# Fitting a nanobody to a DUF3291 domain protein

This site posed a problem of mixed chemistry. On the target, a DUF3291 domain-containing protein from Nostocales, hydrophobic side chains lay among charged residues and exposed backbone groups. A binder had to cover the greasy surface without stranding its polar neighbors.

Target sequence: MFFVSSTYIQLKSPLYIPLVMFYLLRTALQVERASGKLNIRYRYMDRKYWTLSLWQDEASMKAYRNQGVHRQVMPKLSKWSSEAGFVNWYQESAKLPDWQIVEKRMQETGRRQQFGHFAG

Starting nanobody (VHH): QVQLQESGGGLVQPGGSLRLSCAASGSLDSIVLIGWYRQAPGKQREQVATINSAGTINYADSVKGRFTISRDNAKNTVYLQMNSLKPEDTAVYYCNAYWLASENEVAESWGQGTQVTVSS

Computed backbone of the complex, before any changes:
């Protein structure tokens, strides 16, 4: 069994791109040092930055998530992002799913948060 | 495409030391995680120590402070130095590696195992 984790963030404005890319690079460097990470993919589309990662188990992913740069950045995401999403599951295959499958799982069982205000 | 060969097992008195070696061959630059597992008779196989490509190390609580994992990249060999051995450490020790078979797929390789026996 392998643990799959996927997240996305959607920026409030293109003006945040340089700042967000700086922190995304730092969290990417952190994940390369993370114990139990087996594979990772990134995608940018429709102002959403997606991460898709494969882990030995959920505990390994949580240890990465709850420390270092990733932990320090999480409270700040609401300032730059209009929306964020998170989904995870166990699977038998060591193959990362297609992005269409990831998006479907995000819609069906994902946790999504909006940070925008009443323009909607 | 990654092959693993263990050596260094044997019989040792309590309090003694052994050093296990795991020689890796094949697609070595594809290895994302390598380490040691053990299985005692009638018990489930458990992770003992791992090291990833960034040099991040993880130990099982039962061996912390007594066992040391290290890697010699020039020799493509991973070592497990086992000190202060206890009868509870008696098991078959396996080298294990996770490696990228493709961009999206992780494969797993196991060595044949080497017996470590700690008897009073």
């Amino acid at each position: 069994m392998f643990f799959v984790s996927s997240t996305y963030i959607q920026l409030k404005s293109p003006l945040y791109i340089p700042l967000v890319m700086f922190y995304l690079l730092r969290t990417a460097l952190q994940v390369e040092r993370a114990s139990g990470k087996l594979n990772i993919r990134y995608r940018y589309m429709d102002r959403k930055y997606w991460t898709l990662s494969l882990w030995q188990d959920e505990a390994s992913m949580k240890a990465y998530r709850n420390q270092g740069v990733h932990r320090q950045v999480m409270p700040k995401l609401s300032k730059w992002s209009s929306e964020a999403g998170f989904v995870n599951w166990y699977q038998e295959s060591a193959k990362l799913p297609d992005w269409q499958i990831v998006e479907k799982r995000m819609q069906e069982t994902g946790r999504r948060q909006q940070f925008g205000h009443f323009a909607g | 495409q990654v092959q693993l060969q263990e050596s260094g097992g044997g019989l040792v008195q309590p309090g003694g030391s052994l050093r296990l070696s795991c020689a890796a061959s094949g697609s070595l630059d594809s290895i994302v995680l390598i380490g040691w597992y053990r299985q005692a008779p009638g018990k489930q196989r458990e992770q003992v120590a791992t090291i990833n490509s960034a040099g991040t190390i993880n130990y099982a609580d039962s061996v912390k402070g007594r066992f040391t994992i290290s890697r010699d990249n020039a020799k493509n060999t991973v070592y497990l130095q086992m000190n202060s051995l206890k009868p509870e450490d008696t098991a078959v020790y396996y080298c294990n590696a996770y490696w990228l078979a493709s961009e999206n797929e992780v494969a797993e390789s196991w060595g044949q195992g080497t017996q470590v026996t700690v008897s009073s």

All structures and effects on binding here came from computation, not experiment. Numbering is sequential along each chain rather than by an antibody scheme.

In the starting model, the binder's CDR1 lay against target Leu38, its CDR2 met target Arg33 and Ala34, and its framework residues Tyr37 and Gln47 hydrogen-bonded to target Gln56. CDR3 reached across target Phe2, Leu38, Asn39, Arg41 and Leu54 to the backbone of Ala94 and Leu96. Each candidate was built on, and compared with, the best design so far, called the incumbent.

## The loops facing target Leu38 and Arg41

Candidate 1 combined N52Q, Y98W and E103Y. Binder Asn52 had hydrogen-bonded to the target's Ala34 backbone, Tyr98 had rested on target Phe2, Leu38 and Gln56, and Glu103 had met target Asn39 and Arg41. Per the model, these edits probably impaired recognition severely. No reliable complex emerged. Enlarging all three side chains may have crowded the interface, but none could be singled out.

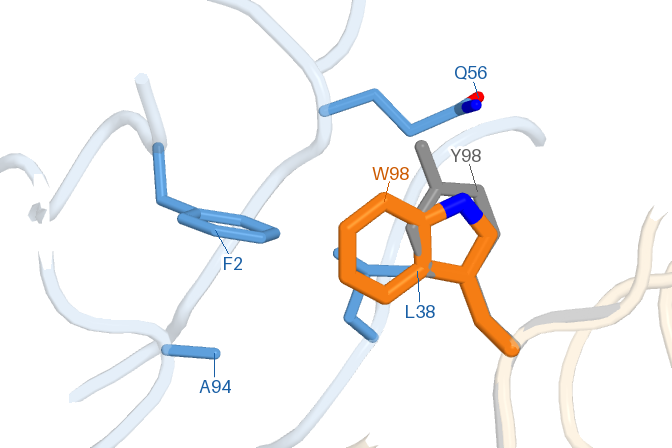
Y98W overlaid on the earlier pose near target Phe2, Leu38 and Gln56, with the old side chain gray, the new one orange and target residues blue. Dashes in these pictures mark polar contacts in a single prediction; the text goes by what most predictions agree on, which may be fewer bonds.

Candidate 2 carried V32I and N104D. Binder Val32 had touched target Leu38, while Asn104 had hydrogen-bonded to target Arg41 and, backbone to backbone, to Leu96. The prediction was that this pair weakened binding. Asp104 formed a salt bridge with Arg41, touched target Lys95 and kept the backbone bond. Ile32 still met Leu38, but binder Leu33 no longer did, suggesting that the extra methyl group disturbed their shared fit.

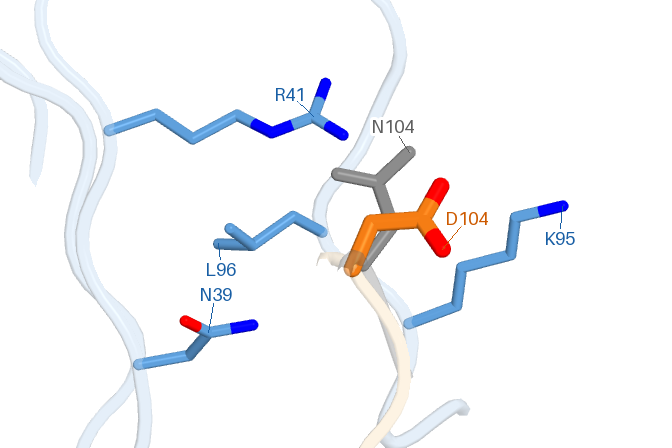
N104D beside target Arg41, Lys95 and Leu96.

Candidate 3 repeated V32I and N104D, facing target Leu38 and Arg41, and added S30K at a serine with no stable target contact. Introducing the three edits greatly decreased predicted affinity. The binder could not be placed reliably, so contacts offered no explanation for the steeper drop.

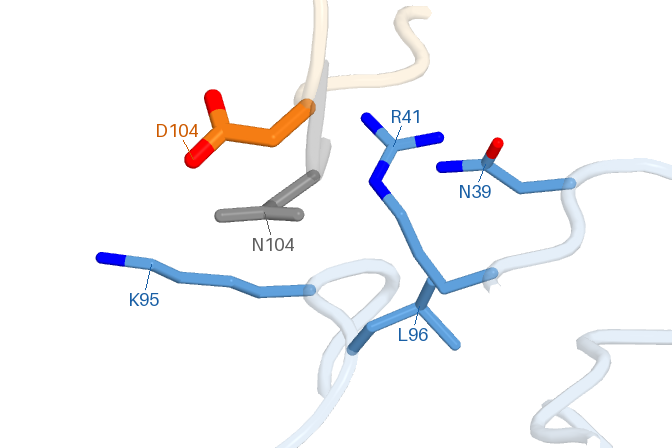
N104D overlaid on the earlier pose near target Arg41, Lys95 and Leu96.

Candidate 4 paired N104D, at the Arg41 contact, with S102T, where the binder's serine had no lasting partner. This variant was predicted to bind about as well as the incumbent, which stayed. Thr102 remained unengaged, while Asp104 formed the salt bridge and kept its bond to target Leu96. The charge pair seemed to offer little over a neutral hydrogen bond, and suspicion for candidate 2 fell on V32I.

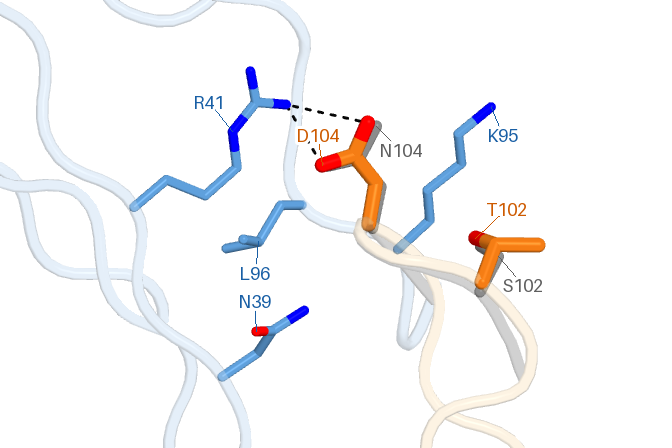
N104D and S102T with target Asn39, Arg41, Lys95 and Leu96.

Candidate 5 joined L100F to V32I and N104D. Besides the contacts made by Val32 and Asn104, this altered binder Leu100, which had grazed target Leu38 and Asn39. Against the incumbent, it lost heavily on computed affinity. Its pose was uncertain. A rigid ring may have added crowding near Leu38, although the edit was not tested alone.

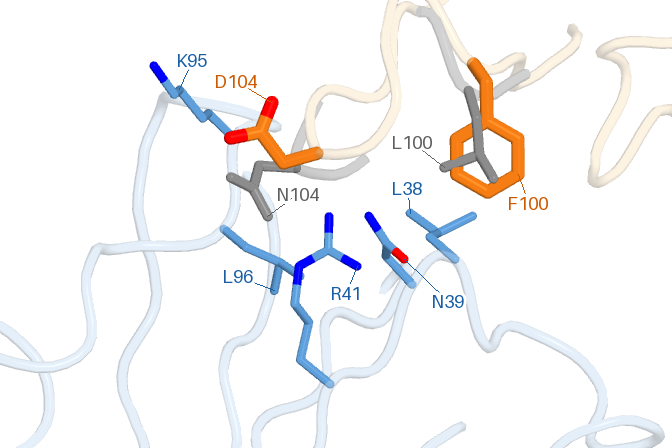
N104D and L100F near target Leu38, Asn39 and Arg41.

## The hydrophobic patch and its polar borders

Candidate 6 made L33F and Y98I. Binder Leu33 and Tyr98 had both leaned on target Leu38 and Gln56, with the tyrosine also reaching Phe2. For predicted binding, the pair was strongly detrimental. No dependable pose was found. Both replacements were hydrophobic, which suggested that this patch needed particular shapes as well as greasy surface.

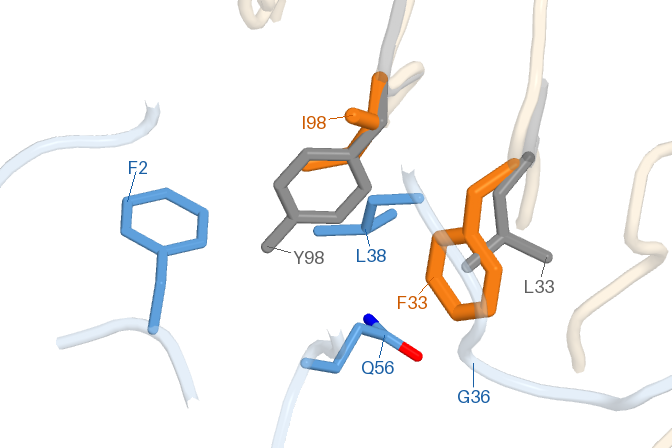
L33F and Y98I overlaid on the earlier pose near target Phe2, Leu38 and Gln56.

Candidate 7 brought A54R and N104E. Binder Ala54 had sat against target Arg33, and Asn104 had bonded to target Arg41 and Leu96. Per the model, the edits probably impaired recognition badly. The docking was unresolved. An arginine facing Arg33 could have been repelled, or the longer glutamate could have fitted poorly beside Arg41.

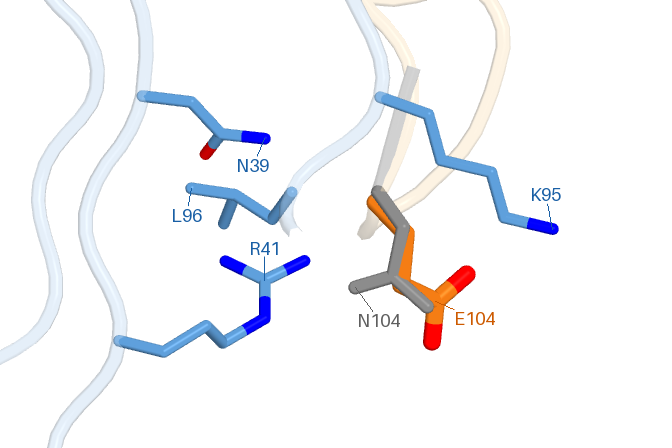
N104E near target Asn39, Arg41, Lys95 and Leu96.

Candidate 8 comprised N58D, E103K and E105G. Binder Asn58 had skimmed target Ser35, Glu103 had engaged target Asn39 and Arg41, and Glu105 had brushed target Asn39, Ala94 and Lys95. The expectation was that the set weakened binding greatly. No trustworthy structure resulted. Plausibly, lysine was unwelcome beside Arg41, or glycine loosened a loop that relied on backbone hydrogen bonds.

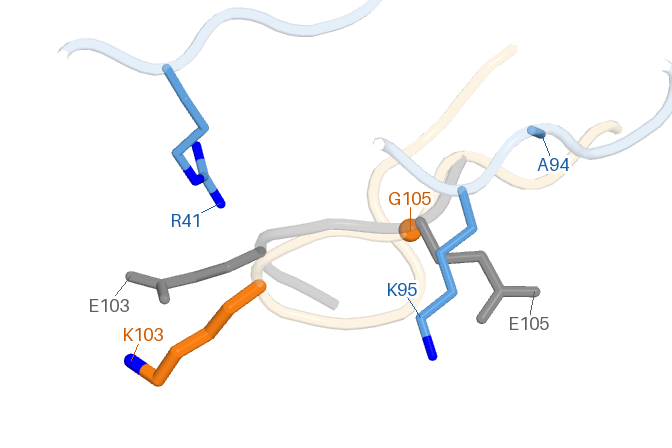
E103K and E105G overlaid on the earlier pose near target Arg41, Ala94 and Lys95.

Candidate 9 contained L33Y and L100D. Binder Leu33 had contacted target Leu38 and Gln56, while Leu100 lay at the edge of target Leu38 and Asn39. Introducing them sharply decreased modelled affinity. The complex was poorly defined. As in candidate 6, a ring at position 33 may have been too bulky, though placing a charge near Leu38 was another possible cost.

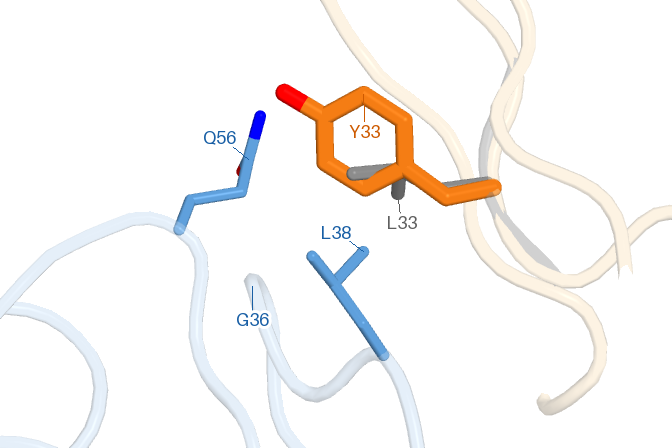
L33Y overlaid on the earlier pose near target Gly36, Leu38 and Gln56.

## The rim of the interface

Candidate 10 combined S53R, A101K and N104D. Binder Ser53 and Ala101 had no persistent target contacts, whereas Asn104 had bonded to target Arg41 and Leu96. This variant was predicted to bind far better, and it became the incumbent. Neither Arg53 nor Lys101 engaged the target. Asp104 touched target Lys95 and held the Leu96 backbone bond, this time without a salt bridge. The contacts did not explain the gain. Since N104D had brought none in candidate 4, an indirect effect of one or both basic residues was plausible.

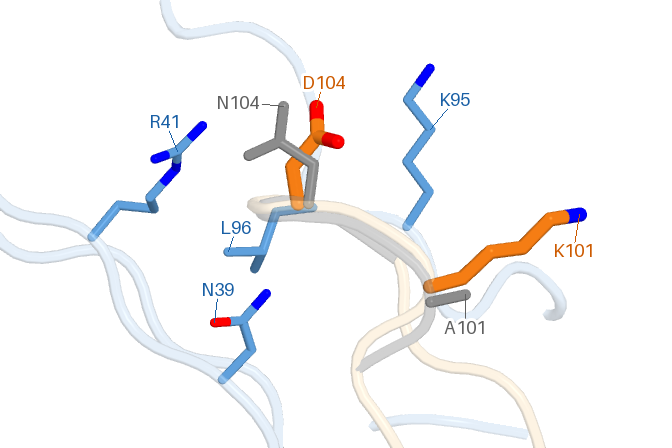
N104D and A101K with target Asn39, Arg41, Lys95 and Leu96.

Candidate 11 added S30K and E108Q, at binder positions that had both lacked steady target contacts. Against the incumbent, it won on predicted affinity, and both edits were carried forward. Lys30 stayed clear of the target and Gln108 only grazed target Phe2. Removing a charge near that ring may have helped, but the credit could not be divided. S30K, also present in candidate 3, was evidently tolerable in this setting.

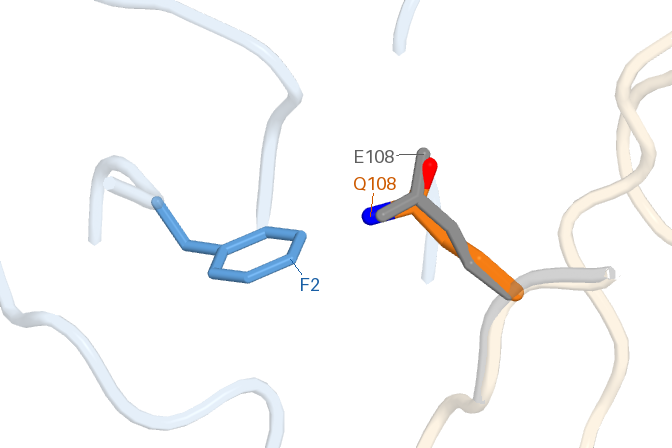
E108Q beside target Phe2.

## CDR1 and the CDR3 stretch along target Asn39

Candidate 12 made V32P and W99Y. Binder Val32 had rested against target Leu38, and Trp99 had no regular target partner. For computed binding, the combination was highly detrimental. It gave no credible pose. Proline may have bent CDR1 away from Leu38, or the tryptophan may have been supporting the binder's own loops.

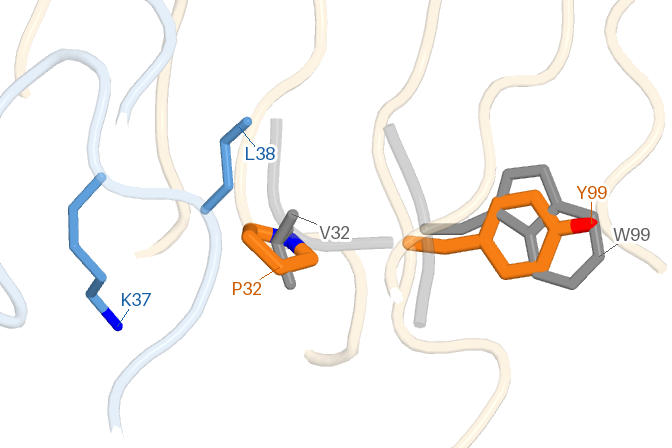
V32P and W99Y near target Lys37 and Leu38.

Candidate 13 paired Y98W with L100I. In the incumbent, binder Tyr98 lay on target Phe2 and Leu38, and Leu100 now pressed against target Asn39. Per the model, the pair probably impaired recognition severely. Its placement was unreliable. This second setback involving Trp98 suggested that a fused ring was too large there, although it never appeared without other edits.

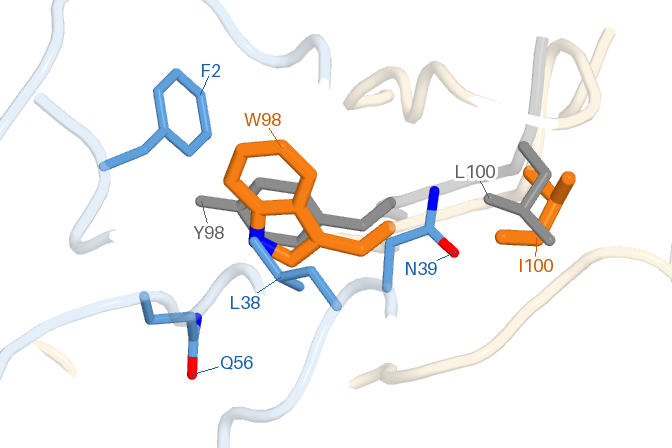
Y98W and L100I near target Phe2, Leu38, Asn39 and Gln56.

Candidate 14 carried V32F and D104Y. Binder Val32 had contacted target Leu38. The incumbent's Asp104 formed a salt bridge with target Arg41, touched Lys95 and bonded to the Leu96 backbone. The forecast was that these edits weakened binding greatly. No convincing complex was obtained. Every replacement of Val32 had now accompanied a loss, making Phe32 a suspect and leaving the effect of Tyr104 unknown.

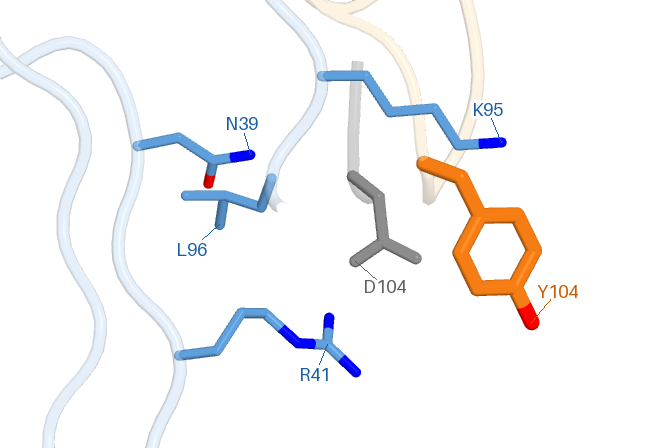
D104Y overlaid on the earlier pose near target Arg41, Lys95 and Leu96.

Candidate 15 brought L100P, K101R and D104N. Binder Leu100 had touched target Asn39, Lys101 had been unengaged, and Asp104 had met target Arg41, Lys95 and Leu96. Introducing the set decreased predicted affinity. Pro100 and Arg101 made no stable contacts, and Asn104 kept only the backbone bond to Leu96. Thinner coverage of Asn39, Arg41 and Lys95 was a likely reason.

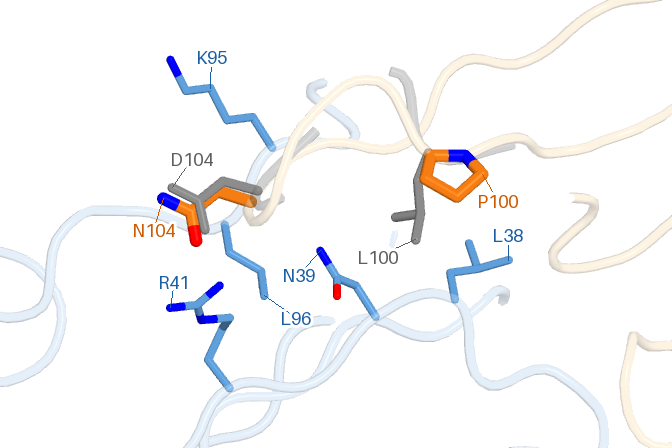
D104N and L100P with target Leu38, Asn39, Arg41 and Leu96.

Candidate 16 combined E103Y and D104P. Both binder acids had formed salt bridges with target Arg41. Glu103 had also bonded through its backbone to target Asn39, and Asp104 to target Leu96. This variant was modelled to bind far worse. Tyr103 lay against Arg41, while Pro104 took over the backbone bond to Asn39 and touched Lys95 and Leu96. Binder Asn52 gained a bond to the target's Arg33 backbone and Tyr98 regained target Gln56, but Leu100 left Asn39. The salt bridges and the Leu96 backbone bond were gone. Proline has no amide hydrogen to donate, which probably disrupted that backbone pairing.

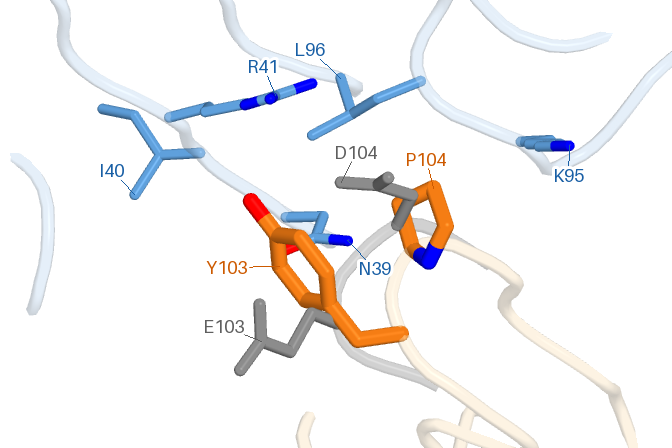
D104P and E103Y with target Asn39, Arg41, Lys95 and Leu96.

## The polar contacts of CDR2 and CDR3

Candidate 17 comprised N52L, T56V and L100M. Binder Asn52 and Thr56 had hydrogen-bonded to the target backbone at Ala34 and Arg33, respectively. Thr56 had also touched target Ser35, and Leu100 target Asn39. Against the incumbent, the variant lost by a wide margin on expected affinity. Its binding mode could not be settled. Leucine and valine side chains cannot form hydrogen bonds, so they probably left the target's backbone groups unsatisfied, while the role of Met100 stayed unknown.

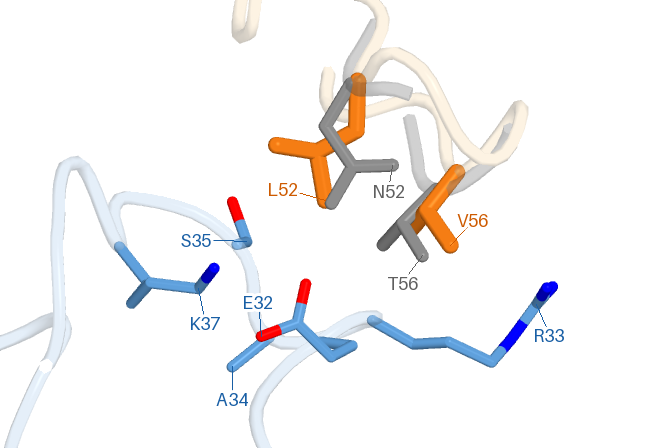
N52L and T56V near target Arg33, Ala34 and Ser35.

Candidate 18 made Y98F and D104W. Binder Tyr98 had contacted target Phe2 and Leu38, and Asp104 had engaged target Arg41, Lys95 and Leu96. For predicted binding, the pair was beneficial, and it became the incumbent. Phe98 kept both hydrophobic contacts, so the hydroxyl appeared dispensable. Trp104 lay against Arg41 and preserved the Leu96 backbone bond, and binder Val106 gained contact with target Asn39. A cation–π interaction may have replaced the salt bridge, although neither edit was isolated.

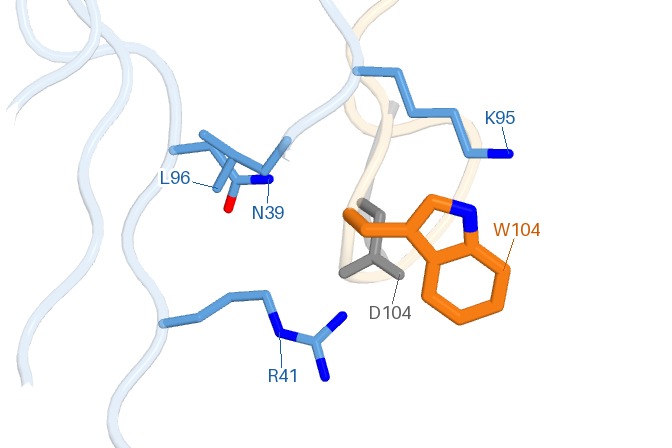
D104W beside target Asn39, Arg41, Lys95 and Leu96.

## What the target asked of a binder

Candidate 18 was the best design overall, with a confidently modelled interface and far better predicted binding than the start. Relative to the starting sequence, it carried S30K, S53R, Y98F, A101K, N104W and E108Q.

Final nanobody: QVQLQESGGGLVQPGGSLRLSCAASGSLDKIVLIGWYRQAPGKQREQVATINRAGTINYADSVKGRFTISRDNAKNTVYLQMNSLKPEDTAVYYCNAFWLKSEWEVAQSWGQGTQVTVSS

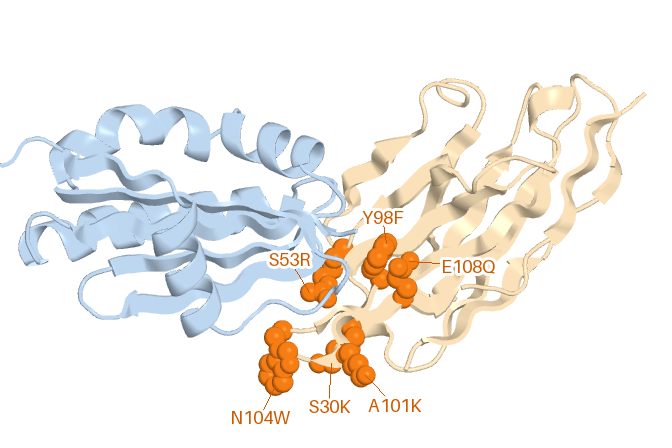
The whole final complex, with the target pale blue, the binder pale orange and side chains that differ from the start as orange spheres.

The predictions favored a close hydrophobic fit around target Leu38, supplied by binder Val32, Leu33, Val106 and a single aromatic ring at 98 that also reached target Phe2. They favored keeping the polar binder residues Asn52 and Thr56 on the target's Ala34 and Arg33 backbone, small Ala54 against Arg33, and framework Gln47 bonded to target Gln56.

Along CDR3, the preferred designs kept Leu100 against target Asn39, along with backbone bonds from binder 103 to Asn39, 104 to Leu96 and 106 to Ala94. Position 104 accommodated asparagine, aspartate or tryptophan, so a salt bridge to target Arg41 appeared optional. Basic residues at binder 30, 53 and 101 and glutamine at 108 accompanied gains that direct contacts did not explain.

Because edits always came in groups, the warnings remained inferences. The predictions argued against replacing binder Val32 or Leu100, putting rings at 33, or using tryptophan or isoleucine at 98. They also disfavored positive charges facing target Arg33 or Arg41, hydrophobic side chains at binder 52 and 56, and proline where the backbone had to pair with the target.